# Tuning a minibinder against a DUF2813 protein

The target is a DUF2813 domain-containing protein from Gammaproteobacteria.

Target sequence: MYLERIEVKGFRGINRLSLGLDHTTVLIGENTWGKSSLLRALWCLLGQNAEPYQFGAEDFHRPEDPELAPARHLQLVLTFCEHRPQMCQHSRRLARLCPAWVLHKDKFNRIHYRASAELLEDGTVATLHDFLDGVGKSLPIANAHELVCMLITMNPVFRLRDARTARNGVETLQWGDLSEYRLNELAE

Starting minibinder: GEDDAYRYLWIYDGGELYFLGPPDEEDLIRAAKAALEVLAEEFPDDPEIRRRIRRVLRRDDLTAEELFEALQEVFRRVEERLRRERERERERER

Backbone model:
């Protein structure tokens, strides 16, 4: 499975963003409002030691105009796609996510993973993790929490260290800190 | 199988490089080379960046570690160039 699209609404520096990934997408430049918040969104969804993230009040988008109220709702959606048509039916690993797979008209199955939150009147934050159908409605999945944990485990984000700065201490290529700090898993 | 359907995401932020894509070494090497090709296309008028990238892509004997060191160096140079361009823009606005 691979990440096909990232959608962000009402989250930190992002009011609204929909990013479709190409074969190779490179995000680089000065840290403006979009890039850091997008990396943080990936951290929130995929980087919590295979546990669903719980949003805080600081995660809601704050408009630049101080007269405008901060967002009271946020939503992050990751769309994952199978590599080949019907791959999710023929892979034991991918089939474990079966209730979340949604068949599209192009014959590819996708998973639409949503993390959302609401800032309540008492200042507390209510967090929800769920899966969407092909039109954006929540799927009634009884074991959704277990599927979220499996999805996070299957899609780590890697942080690659500069091996030159660590030559005397010898560092190998590392998995990213956003999901978990995992050394040497890619040295196979 | 007609599709090369892997989609690689590279994020360079705070001097650190982040990657989301297939975790195996062959795919990671392929993804790193593809990132270098994208960067060369984005800077067609920068012979230093293009020369660095071409030097790396010519080698088929690089270890994954050597390739990622080269990738990190290219990302750092690109970010430095983009920062200098932004500083020149700010000076013109004064």
């Amino acid at each position: 499975m691979y990440l096909e699209r990232i959608e962000v609404k009402g989250f930190r520096g992002i009011n609204r963003l929909s990013l479709g990934l190409d074969h190779t997408t490179v995000l680089i430049g000065e840290n403006t409002w979009g890039k850091s918040s997008l990396l943080r969104a990936l951290w929130c969804l995929l980087g919590q030691n295979a546990e669903p993230y719980q949003f805080g009040a600081e995660d809601f988008h704050r408009p630049e105009d101080p007269e405008l109220a901060p967002a009271r709702h946020l939503q992050l959606v990751l769309t994952f796609c199978e590599h080949r048509p019907q791959m999710c039916q023929h892979s034991r690993r991918l089939a474990r996510l079966c209730p979340a797979w949604v068949l599209h008209k192009d014959k590819f199955n996708r998973i639409h993973y949503r993390a959302s939150a609401e800032l309540l009147e008492d200042g507390t934050v209510a967090t929800l993790h769920d899966f969407l159908d092909g039109v954006g409605k929540s799927l009634p999945i009884a074991n959704a929490h277990e599927l979220v944990c499996m999805l996070i485990t299957m899609n780590p984000v890697f942080r690659l260290r500069d091996a030159r700065t660590a030559r005397n201490g010898v560092e190998t290529l590392q998995w990213g800190d956003l999901s978990e700090y995992r050394l040497n898993e890619l040295a196979e | 199988g007609e599709d090369d359907a892997y989609r690689y995401l590279w994020i360079y932020d705070g001097g650190e490089l982040y990657f989301l894509g297939p975790p195996d070494e062959e795919d990671l090497i392929r993804a790193a080379k593809a990132a270098l090709e994208v960067l060369a296309e984005e800077f067609p008028d920068d012979p230093e960046i293009r020369r660095r990238i071409r030097r790396v892509l010519r080698r088929d004997d690089l270890t994954a570690e050597e390739l990622f060191e080269a990738l990190q160096e290219v990302f750092r140079r690109v970010e430095e160039r983009l920062r200098r361009e932004r500083e020149r823009e700010r000076e013109r606005e004064r």

Nothing here is measured in a lab: every structure and every effect on binding is a computer prediction.

## 1. Ile11Leu and Glu79Asp

Compared with the starting design, our first reference, Ile11Leu plus Glu79Asp is computed to be flat for binding. On the binder's first strand, Leu11 sits against target Leu27, Lys35 and Leu39, just as isoleucine does. In its third helix, the shorter Asp79 still reaches target Ile28. The pose shifts, trading binder Trp10's contact with target Val26 for a salt bridge from binder Arg83 to target Glu30. The reference stays.

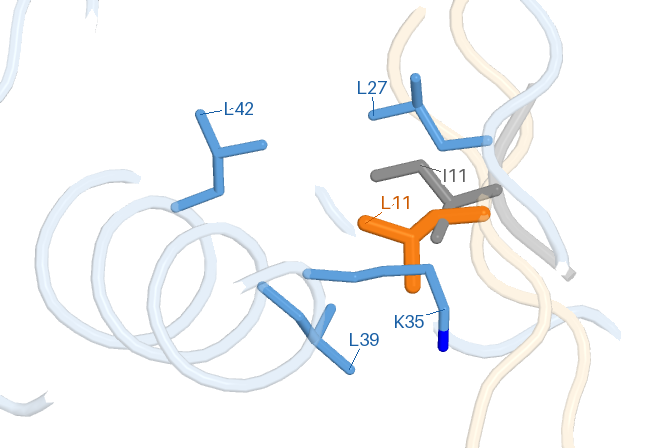
Ile11Leu near target Leu27, Lys35 and Leu39, with the old side chain in gray, the new one in orange and target residues in blue. Only one of the repeated predictions is pictured each time, with dashes for its possible hydrogen bonds; the description keeps to bonds found in a majority of the models.

## 2. Tyr18Leu

The model predicts impaired binding for Tyr18Leu. Tyr18, on the binder's second strand, lies against target Leu39 and Arg159. Leucine keeps Leu39 and finds target Leu42, Trp43 and Val157, but loses Arg159, and the binder moves. A flat ring may suit the arginine better than a branched aliphatic group does, so tyrosine stays.

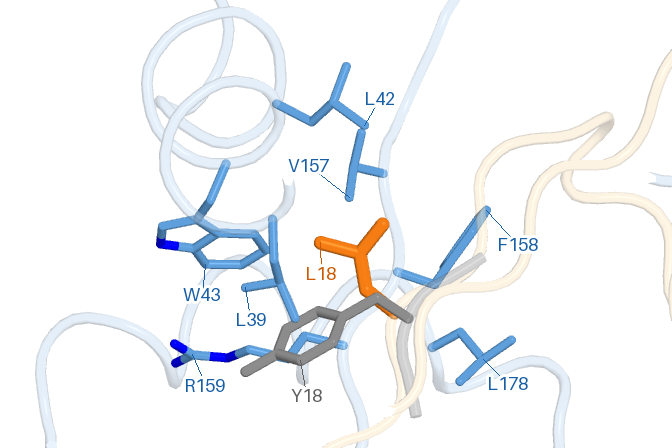
Tyr18Leu with target Leu39, Leu42, Trp43, Val157 and Arg159.

## 3. Tyr18Gln and Phe68Asp

In terms of predicted binding, Tyr18Gln with Phe68Asp is a big step backward. The model cannot place this variant reliably. Besides removing the tyrosine ring, it puts a charge in the binder's third helix where Phe68 meets target Leu160 and Leu173. Both mutations plausibly sacrifice hydrophobic packing, though their effects can't be separated.

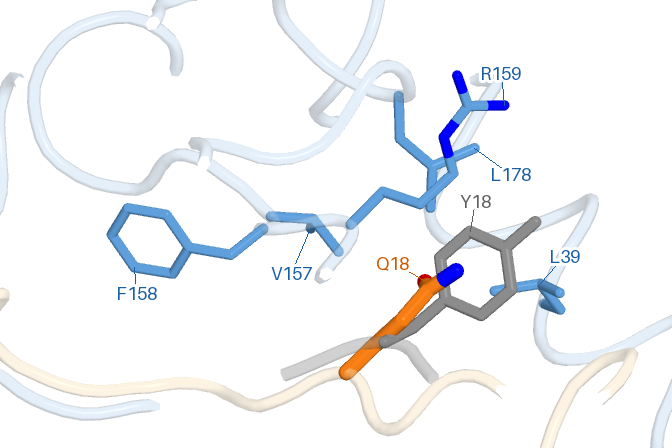
Tyr18Gln, overlaid on the reference pose, near target Leu39, Val157 and Arg159.

## 4. Glu69Asp and Gln72Asn

Following Glu69Asp and Gln72Asn, the binder is expected to bind about as strongly as before. Both shorten third-helix side chains while preserving their chemistry. Position 69 only grazes target Ala163 either way, and Asn72 mostly withdraws from target Asp162, which glutamine rests against. That contact seems to matter little, and the reference is unchanged.

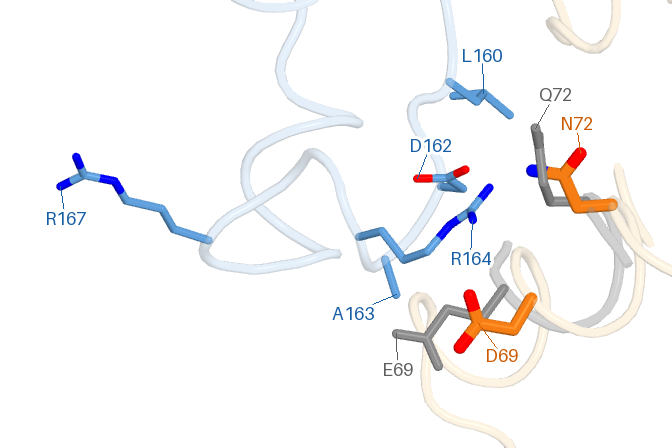
Gln72Asn and Glu69Asp beside target Asp162, Ala163 and Arg164.

## 5. Arg7Leu and Pro23Tyr

The model says Arg7Leu with Pro23Tyr weakens the interface. Both sit in binder loops. Leu7 keeps arginine's contacts with target Tyr2, Leu21 and Asp22 and adds His23, but its side chain cannot hydrogen-bond to the Leu21 backbone. Tyr23 retains target Phe158 while exchanging Trp175 for Pro156. The pose shifts, and binder Ile11 loses target Leu39. Either mutation could be responsible, and neither is kept.

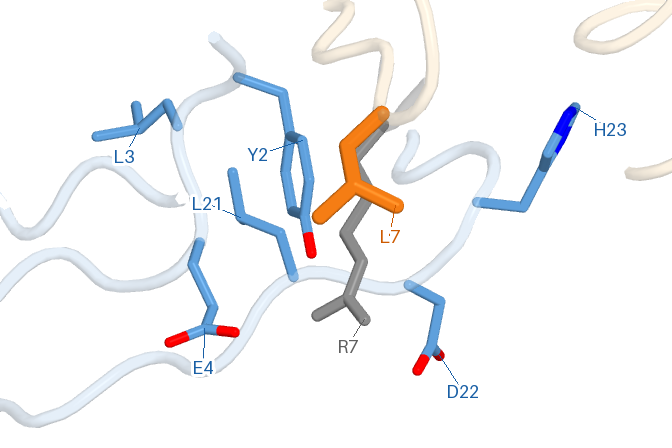
Arg7Leu near target Tyr2, Leu21, Asp22 and His23.

## 6. Leu28Val and Val78Ala

The computed effect of Leu28Val and Val78Ala is neutral. In the binder's first helix, Val28 touches target Leu178, where leucine has no consistent partner. In the third, Ala78 nearly lets go of target Ile28. Binder Tyr12 and Glu79 also lose Ile28, while binder Phe43 picks it up. These gains and losses may cancel, and the reference holds.

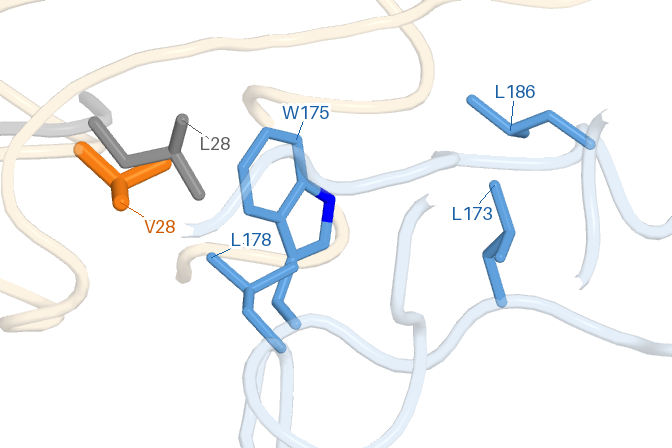
Leu28Val with target Leu173, Trp175 and Leu178.

## 7. Leu17Lys and Ala34Phe

For Leu17Lys with Ala34Phe, the model reports severely impaired binding, and no trustworthy pose emerges. In the reference, binder Leu17 pairs its backbone with target Leu160 and packs against that side chain, while first-helix Ala34 sits against target Thr24. Lysine brings charge to a greasy contact, and phenylalanine may be too large for alanine's space. Either could disrupt docking.

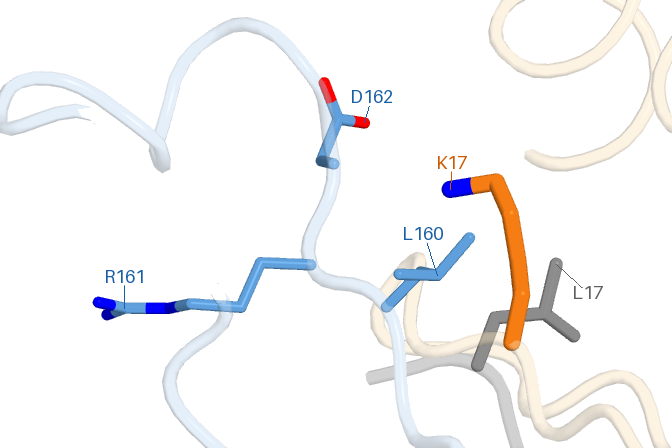
Leu17Lys beside target Leu160, Arg161 and Asp162.

## 8. Ala35Glu

For predicted binding, Ala35Glu is a step down from the reference. Ala35, in the binder's first helix, just brushes target Thr24 and Val26. Glutamate presses against Val26 and the pose changes: binder Tyr8 loses its backbone hydrogen bonds to target His23 and Thr25, and binder Leu9 leaves target Leu27. A longer, charged side chain here appears to pry the paired strands apart, so alanine remains.

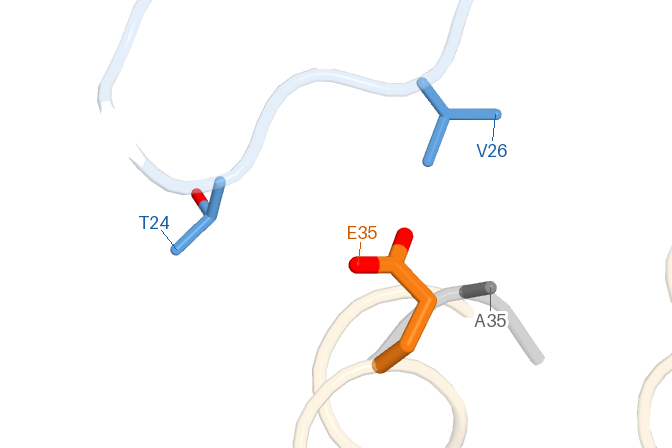
Ala35Glu next to target Thr24 and Val26.

## 9. Glu79Ser

With Glu79Ser, modelled binding is about as strong as before. Serine still touches target Ile28, and binder Ala5 gains a hydrogen bond to target His83. This spot on the third helix apparently needs neither glutamate's length nor its charge, but the mutation isn't carried forward.

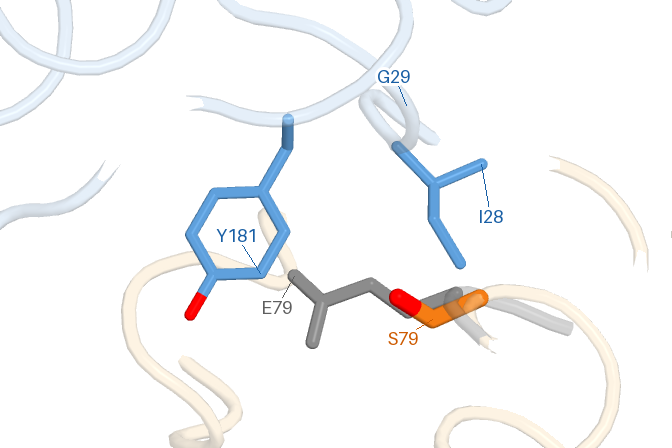
Glu79Ser near target Ile28 and Gly29.

## 10. Trp10Phe and Phe19Leu

According to the model, Trp10Phe and Phe19Leu together greatly weaken the interface. Each binder strand keeps its backbone pairing at the mutated site, but the pose shifts. Phe10 touches target Thr24 and Val26 and lacks tryptophan's contact with Leu160. Leu19 swaps side-chain packing on target Phe158 for Trp175. Smaller residues on both strands probably cover this hydrophobic surface less well.

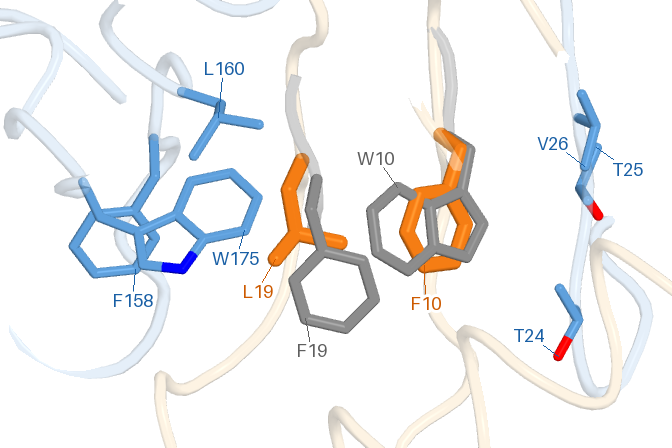
Trp10Phe and Phe19Leu with target Thr24, Val26, Phe158, Leu160 and Trp175.

## 11. Glu79Asp

Computed against the reference, Glu79Asp alone is positive for binding. Aspartate touches target Ile28 just as glutamate does, so the contacts don't explain the gain. Serine was neutral here, which argues against shortness being enough. The flat result of variant 1 suggests that Ile11Leu offset the benefit. This variant becomes the reference.

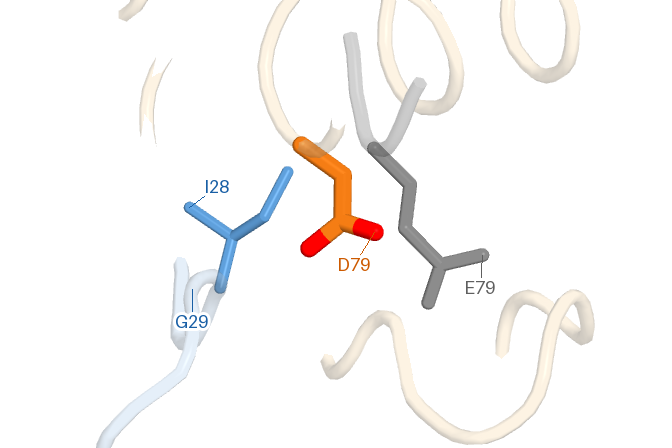
Glu79Asp beside target Ile28 and Gly29.

## 12. Phe19Leu

The prediction for Phe19Leu alone is impaired binding. Binder Leu19 keeps the backbone pairing with target Phe158 but no longer packs against it. New contacts elsewhere, including binder Leu20 with target Val157, don't compensate. Losing the aromatic partnership likely accounts for the drop, and perhaps for part of variant 10's. Phenylalanine stays.

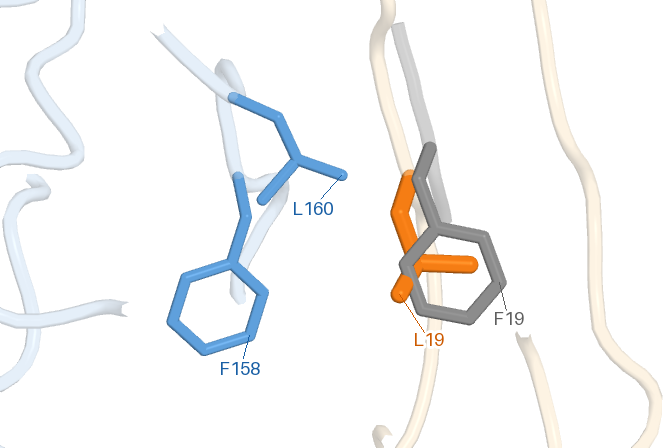
Phe19Leu with target Phe158 and Leu160.

## 13. Glu16Trp and Phe68Trp

In modelled binding, Glu16Trp plus Phe68Trp falls far behind the reference. No dependable pose is found. In the current reference, second-strand Glu16 lightly touches target Arg159, and Phe68 rests on target Leu160. The variant removes a negative charge beside an arginine and adds bulk at both sites, so crowding or lost attraction could be involved.

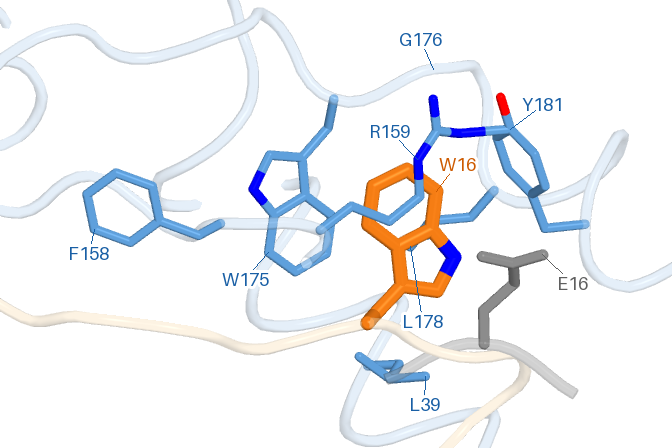
Glu16Trp, overlaid on the reference pose, near target Phe158, Arg159 and Trp175.

## 14. Leu20Trp and Phe68Trp

After Leu20Trp and Phe68Trp, the binder is predicted to bind more weakly. On the second strand, Trp20 keeps leucine's contacts with target Leu3, Leu46 and Asn155 and adds Val157, while Trp68 still meets target Leu160. However, binder Phe19 comes away from target Phe158, perhaps displaced by the added bulk. Neither mutation is kept. Since Trp68 can dock here, Glu16Trp may have contributed to variant 13's larger loss.

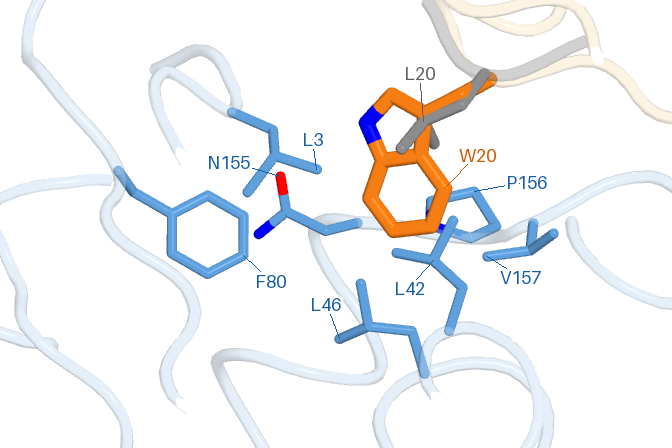
Leu20Trp among target Leu3, Leu46, Asn155 and Val157.

## 15. Ala5Asp and Tyr8Ser

The model says Ala5Asp with Tyr8Ser strengthens the interface. At the start of the binder's first strand, Ser8 preserves the backbone hydrogen bonds to target His23 and Thr25, so the ring seems dispensable. In the preceding loop, Asp5 loosens from target His83, binder Tyr6 moves from His83 to His23, and binder Arg7 gives up its hydrogen bond to target Leu21. Binder Leu20 and Val38 gain target Val157 and Val26, respectively. Better seating may explain the gain, though neither mutation can be credited alone. Both join Asp79 in the new reference.

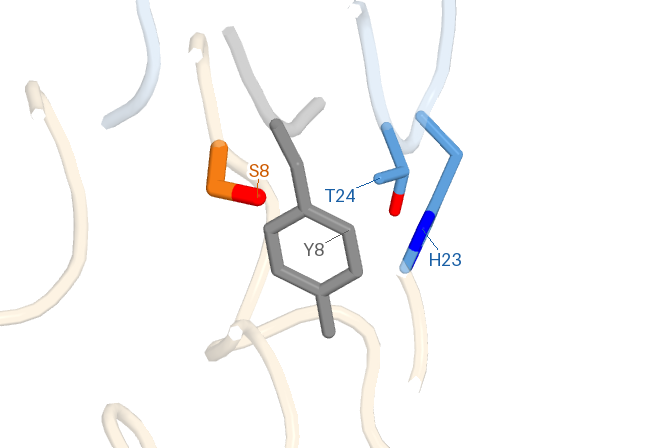
Tyr8Ser beside target His23 and Thr24.

## 16. Trp10Phe and Leu20Asn

The computed result for Trp10Phe with Leu20Asn is strongly negative for binding. The binder's first strand slips out of register, with Phe10 pairing to target His23 and Thr25 where tryptophan pairs to Thr25 and Leu27. Polar Asn20 abandons target Leu3, Asn155 and Val157 and only skims Pro156. Both variants containing Phe10 lose heavily, hinting that tryptophan anchors the strand, but each carries another mutation.

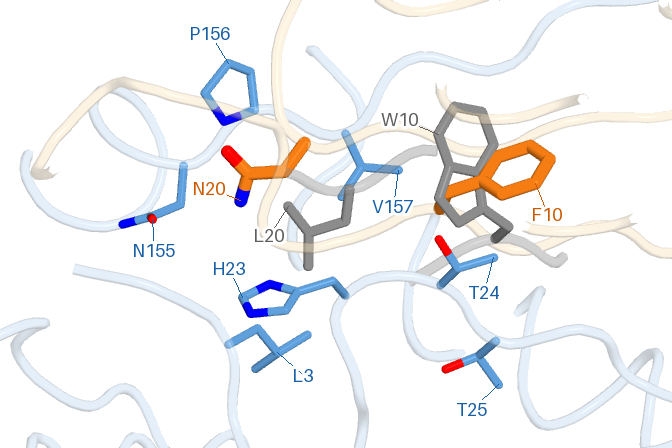
Trp10Phe and Leu20Asn with target Leu3, His23, Thr25, Pro156 and Val157.

## 17. Tyr12Ile and Glu25Tyr

The model returns sharply impaired binding for Tyr12Ile with Glu25Tyr. On the binder's first strand, Ile12 retains tyrosine's hydrogen bonds to target Leu27 and Lys35 and its packing on Ile28. In the first helix, Tyr25 loses glutamate's contact with target Trp175. Binder Asp79 also leaves target Ile28, while binder Phe43 reaches it. These modest changes don't readily explain so large a drop, and the reference stands.

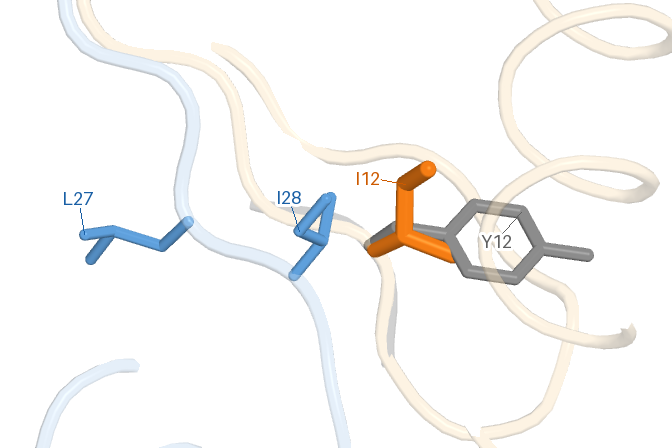
Tyr12Ile near target Leu27 and Ile28.

## What this target wants

The best design is variant 15, which carries Ala5Asp, Tyr8Ser and Glu79Asp. It has a confidently modelled interface and is predicted to bind better than the start.

Final sequence: GEDDDYRSLWIYDGGELYFLGPPDEEDLIRAAKAALEVLAEEFPDDPEIRRRIRRVLRRDDLTAEELFEALQEVFRRVDERLRRERERERERER

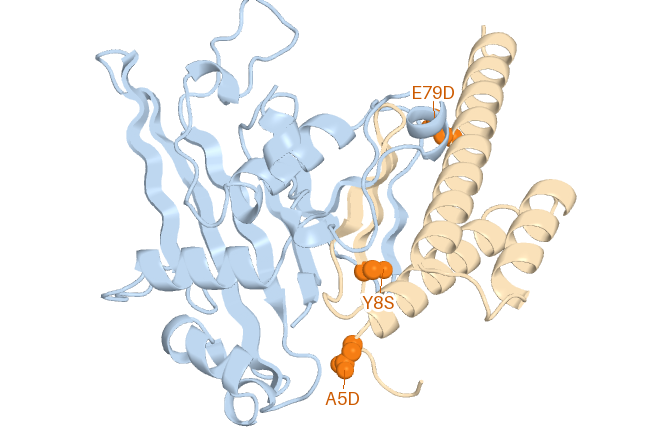
The final complex, with the target in pale blue, the binder in pale orange and side chains that differ from the start as orange spheres.

The predictions favor a binder that pairs with the target's strands. Binder positions 8, 10 and 12 hydrogen-bond along target His23 to Leu27, while 17 and 19 pair with target Leu160 and Phe158.

On that scaffold, they favor aromatic rings at binder Tyr18, against target Leu39 and Arg159, and at Phe19, against target Phe158. Leucine is worse at each. Paired mutations suggest, less firmly, keeping the binder's hydrophobic Trp10, Leu17, Leu20 and Phe68 at their present sizes, along with Ile11, Tyr12 and Glu25. Small residues appear to suit binder positions 34 and 35, facing target Thr24 and Val26.

Around the edges, the models favor aspartate at binder position 79 and the Asp5 and Ser8 combination. They also show salt bridges from binder Asp13 to target Lys35, from Glu16 to target Arg159 and Arg161, and from Arg86 and Arg90 to target Glu30, though none is tested in isolation.

The predictions disfavor polar or charged replacements at the hydrophobic contacts, extra bulk beside the paired strands, and changes that loosen those strands or shift their register.